Variants of a nanobody against a bacterial redox protein

The target was putative redox-active disulfide protein 2, from bacteria: MLFKKKARCNGASEQGESKIEEKGIYVLGSGCAKCNSLEENVKEALACLNIKEEVKHIRDFTLIAAMGVMTTPALVIDNKVVSYGKVLTTDECVQLIKNSRG

The starting nanobody, numbered sequentially along its chain, was: DVQLVESGGGLVQPGGSLRLSCAASGFTSSIRAWGWFRQAPGKEREFIGAIDAGSGSTYYEVSEKGRFTISRDNSKNTLYLQMNSLRPEDTAVYYCAALAPLSNGTLKNYWGQGTLVTVSS

Backbone model:
């Protein structure tokens, strides 16, 4: 499901392992207004849960394609796509985070 | 009228090779990335690899890198998957997918109908 590291031209981007392969919280999208709103709501949800964890925004088209989401924005928690194609409310994000981490 | 049409699937012996094609048509915006997935009966869809349409950079699932190669022919708007050293566990329906923007800036993933590859003695 998740893909392994591959060689890429390493400009300002991070080296080594694919970030999506690591467990974590990722927002997938081109950086549009909807993608940014989702990211903010996820950060607020983490604050509500008293979880200090970085939310990573993935804009690399091949990584987004690899996840096979139907549309962006998408939310990936711990290697699973838990939502796509909508801007989740903070409450929805809280629930999804609890379900994935609980 | 967006279409992705896969072809080239069929029955092949273990150790053999196949080349799959995916012809794209009807896209009103530029494809940003496109690639290949497969799904064996009763299993989750599995990513194989993709190419960034702008840079030409490829990205593969590590376990497949040595046997499978993705390429494209921009003049024919066609994506290819060259599969070598095929094994029975490669038996699956192979899907082409293309990631392209909608007018509102979000990205949509478009899928073909799939082509069946069977690897059997």
């Amino acid at each position: 499901m998740l893909f392994k590291k591959k060689a890429r031209c390493n400009g300002a981007s991070e080296q080594g392992e694919s970030k999506i392969e690591e467990k974590g919280i990722y927002v997938l999208g081109s950086g549009c207004a909807k993608c940014n709103s989702l990211e903010e709501n996820v950060k607020e949800a983490l604050a509500c849960l008293n979880i200090k964890e970085e939310v990573k925004h993935i804009r690399d088209f091949t990584l987004i394609a690899a996840m096979g989401v139907m549309t962006t924005p998408a939310l990936v928690i711990d290697n699973k796509v838990v939502s796509y194609g909508k801007v989740l409310t903070t409450d929805e994000c809280v629930q999804l985070i609890k379900n994935s981490r609980g | 009228d967006v279409q992705l049409v896969e072809s080239g699937g069929g029955l092949v012996q273990p150790g053999g090779s196949l080349r799959l094609s995916c012809a794209a048509s009807g896209f009103t915006s530029s494809i940003r990335a496109w690639g290949w997935f497969r799904q064996a009966p009763g299993k989750e869809r599995e990513f194989i690899g993709a190419i960034d349409a702008g840079s030409g950079s490829t990205y593969y699932e590590v376990s497949e890198k040595g046997r499978f190669t993705i390429s494209r022919d921009n003049s024919k708007n066609t994506l290819y998957l060259q599969m070598n050293s095929l094994r029975p566990e490669d038996t699956a329906v192979y899907y082409c997918a293309a990631l392209a923007p909608l007018s509102n800036g979000t990205l949509k993933n478009y899928w073909g109908q799939g082509t069946l590859v069977t690897v059997s003695s």

All structures and binding effects here are model predictions, and experiments might show otherwise.

The nanobody swap N109→M, in CDR3, was predicted to strengthen binding greatly. Methionine gave up asparagine's hydrogen bond to the backbone of target V69, kept the packing and backbone hydrogen bond with target M70, and added contact with target A65. A flexible nonpolar side chain probably suited this hydrophobic patch better than an amide. This variant became the running best.

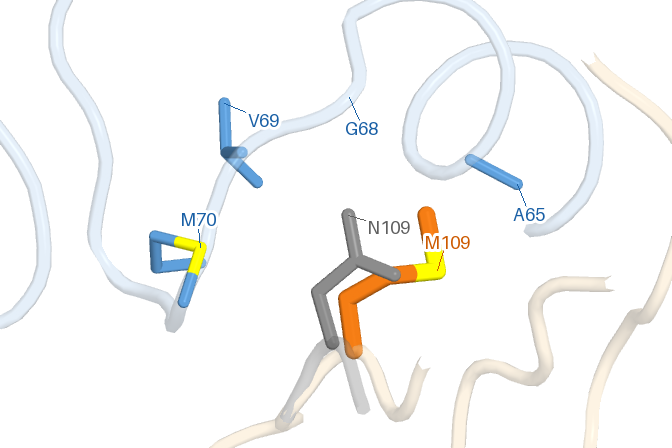
N109→M is shown near target A65, V69 and M70, with the old side chain gray, the new one orange and target residues blue. The close-ups each come from a single predicted structure, whose polar contacts are dashed; a bond that most other predictions lack is treated as absent in the text.

Adding W34→M in CDR1 was predicted to strengthen binding, and the swap was kept. Neither residue touched the target consistently, and nanobody A33 lost contact with target T62, so the contacts did not explain the gain.

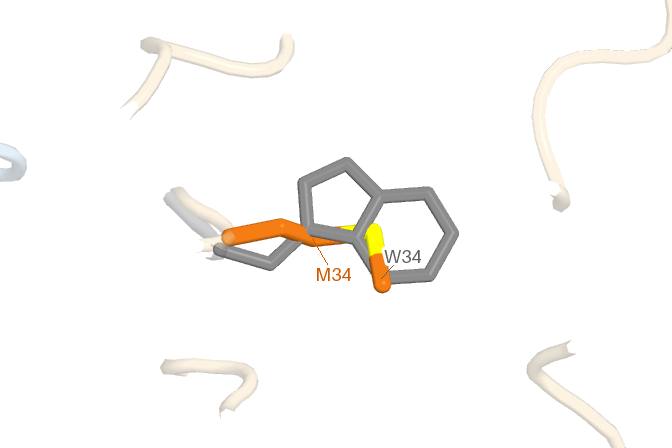
W34→M is shown with no target residue close enough to draw.

With G105→L in CDR3, binding was predicted to weaken sharply. Glycine's backbone had hydrogen-bonded to target S30, whereas leucine lay against target C32. The nanobody shifted, and its L107 also lost target S30. The loop may have needed glycine's small size or flexibility, and G105 stayed.

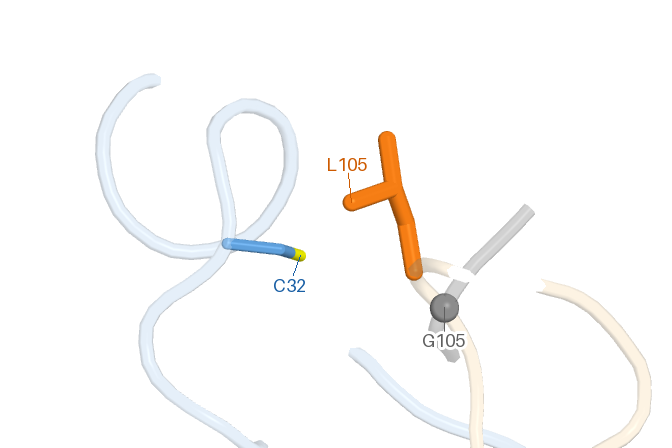
G105→L is shown beside target C32.

L99→Y, also in CDR3, was predicted to weaken binding greatly and was dropped. Leucine had rested against target F61 and I64, but the variant could not be placed reliably on the target. The larger, rigid ring may not have fitted there.

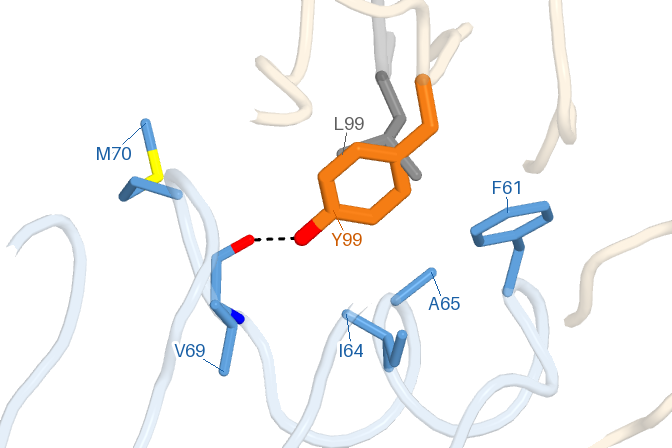
L99→Y is shown with target F61, I64, A65, V69 and M70.

At the same position, L99→E was predicted to weaken binding severely, again leaving no dependable bound structure. Burying a charge against target F61 and I64 would probably be costly. Leucine remained.

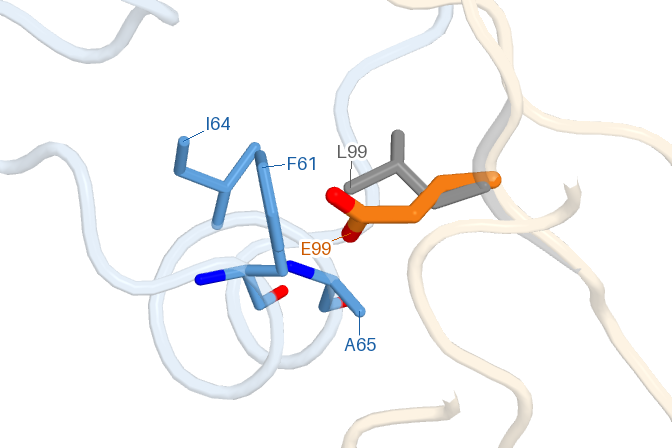
L99→E is overlaid on the earlier pose, near target F61, I64 and A65.

The CDR3 pair T106→L + L107→I was predicted to weaken binding greatly and was discarded. Nanobody T106 had touched target K34 and T72, while L107 had packed against target S30, F61 and T72 and hydrogen-bonded to T72 through its backbone. The variant's placement was uncertain, and neither swap could be blamed alone.

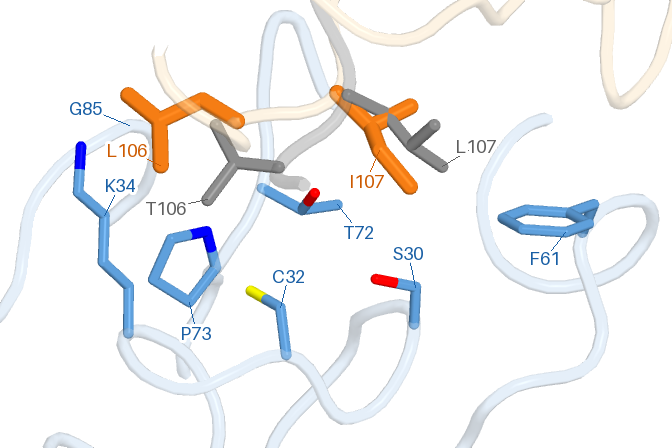
T106→L + L107→I is shown with target residues including S30, K34, F61 and T72.

T106→S left predicted binding about the same. Serine traded threonine's packing on target K34 and T72 for a hydrogen bond to the T72 backbone, and nanobody F37 lost contact with target A66. These changes may have offset each other, and the running best stood.

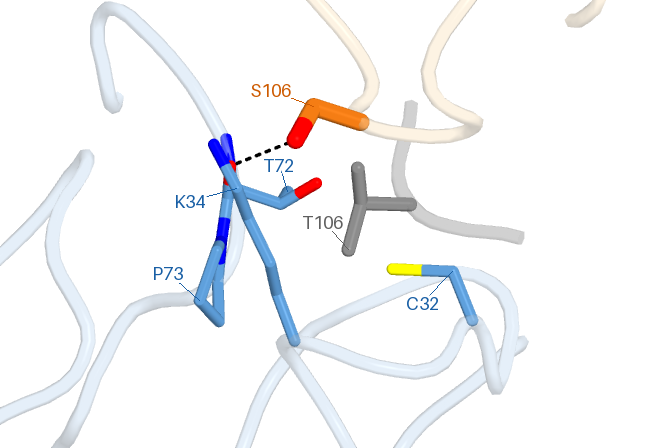
T106→S is shown with target C32, K34, T72 and P73.

In CDR2, D52→I was predicted to weaken binding sharply and was rejected. Aspartate had only grazed target F61 and T62, yet the variant had no convincing bound arrangement. Such slight contacts did not account for so large an effect.

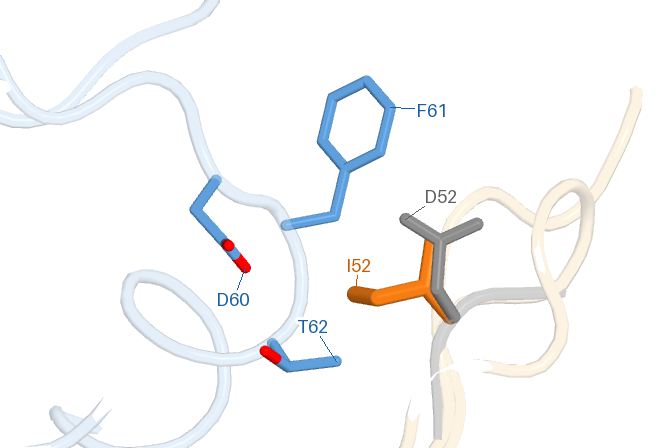
D52→I is overlaid on the earlier pose, near target D60, F61 and T62.

Combining L99→E + T106→G was predicted to weaken binding greatly, and neither was kept. The replaced side chains had touched target F61 and I64, and K34 and T72, respectively; no reliable complex emerged without them. Since L99→E had been damaging alone, this revealed little about the glycine.

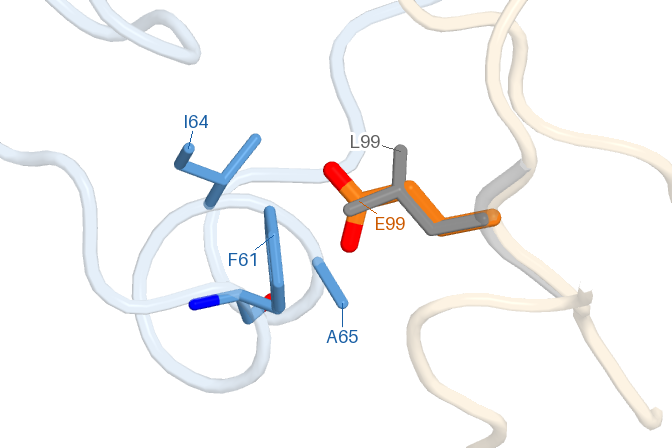
L99→E is overlaid on the earlier pose, beside target F61, I64 and A65.

Y59→L + P101→A, in CDR2 and CDR3, was predicted to strengthen binding. Tyrosine had contacted target E17, T62, L63 and A66, with a hydrogen bond to the E17 backbone. In a shifted pose, leucine kept T62 and L63 and met target F3, K4 and K5. Nanobody F47, L99 and L107 gained contacts with target F3, A65 and I64, respectively. The smaller side chain may have let the target's N-terminal strand settle closer. Nanobody position 101 made no lasting contact either way, but removing proline could have relaxed CDR3, so the credit could not be divided. Both swaps entered the running best.

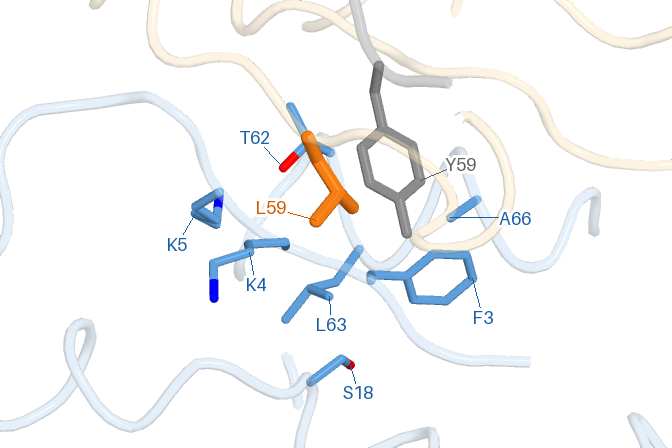
Y59→L is shown with target residues including F3, K4, K5, T62 and L63.

Binding was predicted to weaken with L99→V, which was set aside. Leucine had reached target F61, I64 and A65, but valine reached only A65, and contact with target G68 passed from nanobody F37 to M109. Together with the tyrosine and glutamate results, this suggested that the site required the proper length and shape as well as nonpolar character.

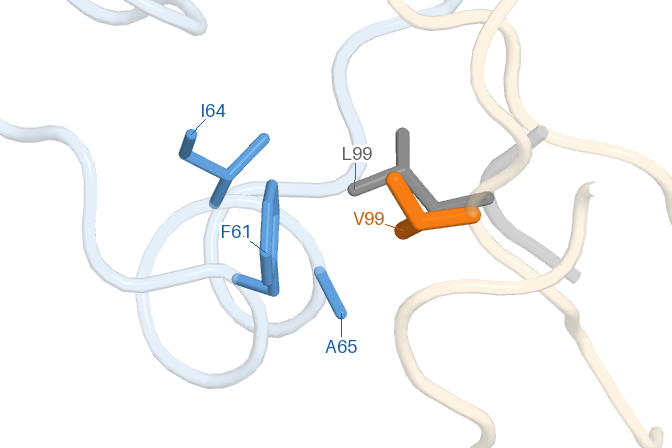
L99→V is shown with target F61, I64 and A65.

The CDR2 swap S57→T made little difference to predicted binding and was not adopted. Both residues merely brushed target K5 and T62, so the extra methyl group apparently had little to pack against.

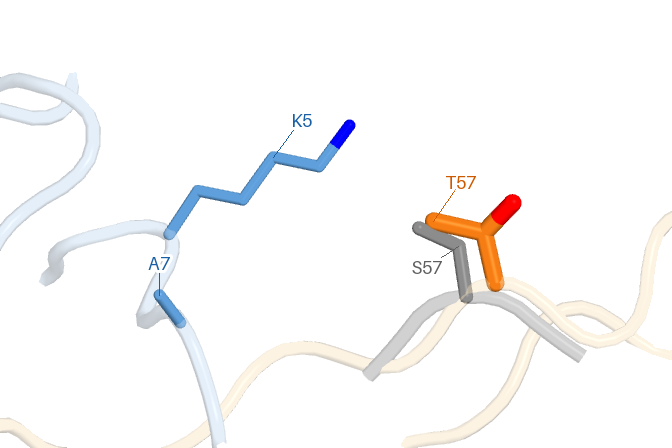
S57→T is shown with target K5 and A7.

Predicted binding held about level with K108→F in CDR3. Both side chains lay against target T71. As the pose moved, nanobody R45 gained a hydrogen bond to the backbone of target G68 and the L107 backbone gained one to target T71, while nanobody F47 lost target F3. With no clear net benefit, lysine stayed.

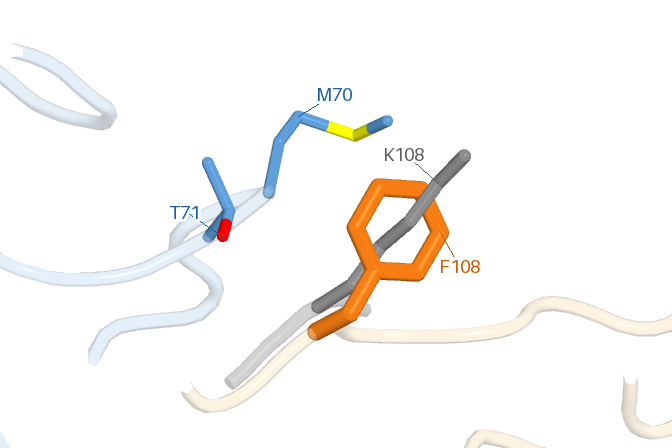
K108→F is shown with target M70 and T71.

L107→A was predicted to weaken binding greatly and was dropped. Alanine preserved the backbone hydrogen bonds to target T72 but lost leucine's packing against target S30, F61, I64 and T72. Nanobody D52 also came near the like-charged target D60. The hydrogen bonds apparently could not hold this region well without the hydrophobic side chain.

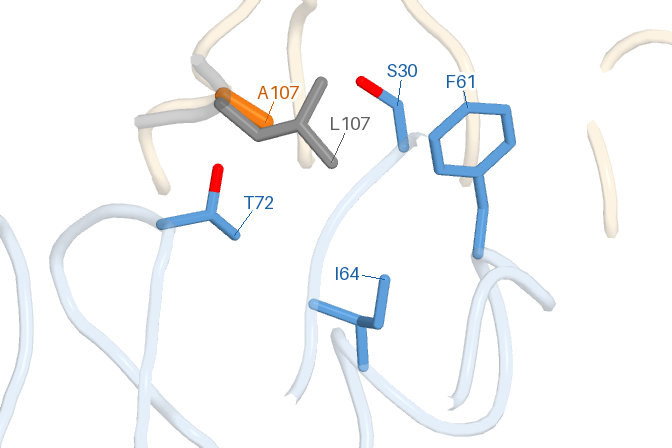
L107→A is shown with target S30, F61, I64 and T72.

After A50→S in CDR2, predicted binding was essentially unchanged. Serine maintained the contact with target T62 and added a hydrogen bond to its backbone, which perhaps only repaid the cost of taking a hydroxyl out of water. The running best kept alanine.

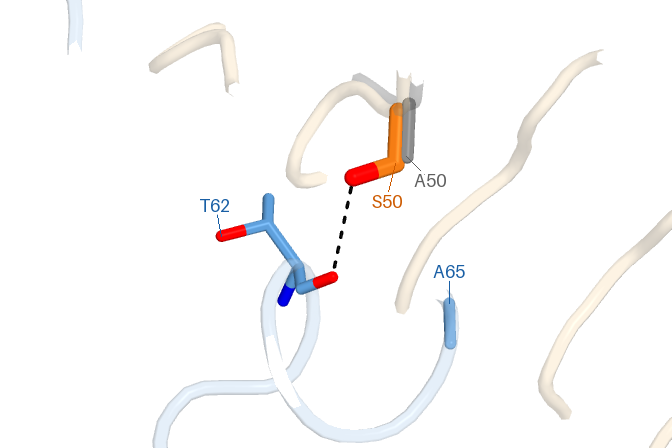
A50→S is shown with target T62 and A65.

R32→W in CDR1 was predicted to weaken binding sharply and was rejected. Tryptophan touched target F61 as arginine had, but the nanobody shifted, separating its L99 from target A65 and its L107 from target I64. The bulky ring may have kept those leucines from seating fully.

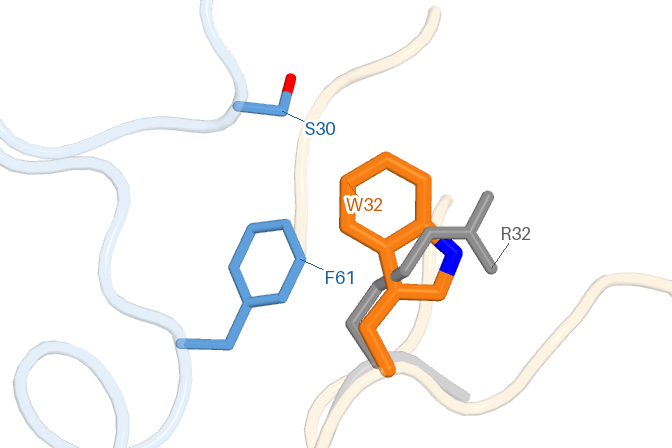
R32→W is shown beside target F61, with the earlier nanobody overlaid on the new pose.

For L107→T + K108→Y, binding was predicted to weaken greatly, and the running best stood. Threonine retained the backbone hydrogen bonds with target T72 and added a side-chain bond, but lost leucine's packing. Tyrosine touched target M70 as well as T71. The resemblance to L107→A pointed toward the missing leucine, although neither swap was tested alone.

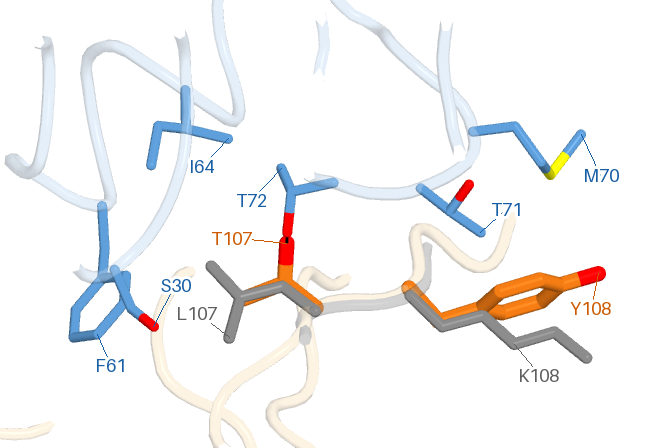
L107→T + K108→Y is shown with target S30, F61, I64, M70, T71 and T72.

A33→G + T58→I, in CDR1 and CDR2, was predicted to weaken binding and was not kept. Glycine lost alanine's contact with target F61, while isoleucine preserved the backbone hydrogen bond with target K6. Nanobody V62 gained target K4, but F37 and L99 lost target A66 and A65, respectively. Losing alanine's methyl group was a plausible but unisolated cause.

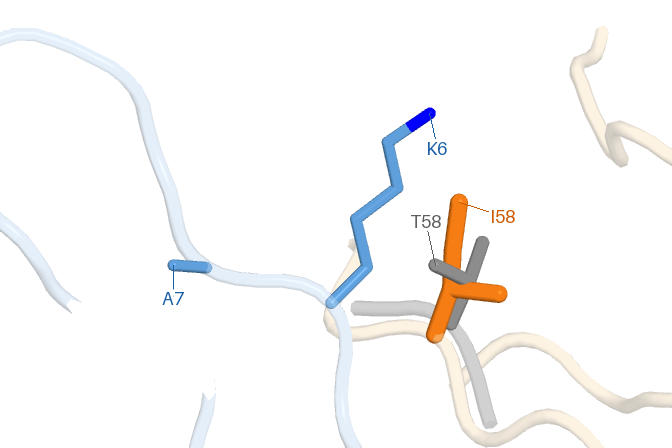
T58→I is shown with target K6 and A7.

The swap R32→Y was predicted to weaken binding greatly, so arginine stayed. Tyrosine still touched target F61, yet nanobody L99 again lost target A65 and L107 lost target I64. As with tryptophan, a rigid ring seemed to disturb packing that flexible arginine allowed.

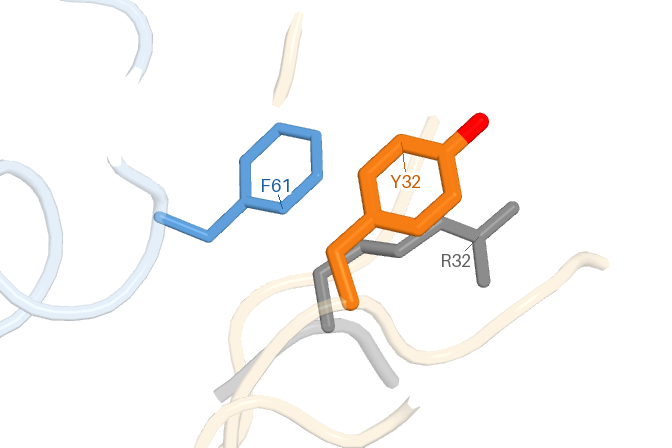
R32→Y is shown beside target F61.

The best design overall carried W34→M + Y59→L + P101→A + N109→M, which together were predicted to strengthen binding greatly over the start, with a confidently modelled interface. Its sequence was: DVQLVESGGGLVQPGGSLRLSCAASGFTSSIRAMGWFRQAPGKEREFIGAIDAGSGSTLYEVSEKGRFTISRDNSKNTLYLQMNSLRPEDTAVYYCAALAALSNGTLKMYWGQGTLVTVSS

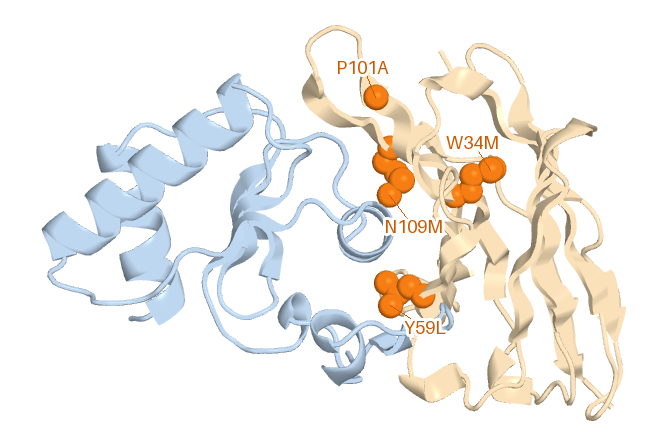
The final complex is shown with the target pale blue, the nanobody pale orange and side chains differing from the start as orange spheres.

The predictions favored a binder that covered the target's hydrophobic surface around F61, I64, A65 and M70 with well-fitted, nonaromatic side chains: leucines at 99 and 107 and methionine at 109. Nanobody R32 and A33 flanked target F61, and framework F37 and F47 covered target A66. Backbone hydrogen bonds tied CDR3 to target S30, M70 and T72, and nanobody T58, Y60 and V62 to the target's N-terminal stretch. Leucine at 59, favored together with alanine at 101, packed against that stretch, while methionine at 34 helped without steady contact.

Nanobody positions 50, 57, 106 and 108 tolerated the single swaps tried, without clear gain. The predictions argued against shortening either CDR3 leucine, placing a charge or ring at 99, putting aromatics at 32, and replacing G105 or D52 with a bulky hydrophobic residue. Preserving close nonpolar packing appeared to matter more than adding hydrogen bonds.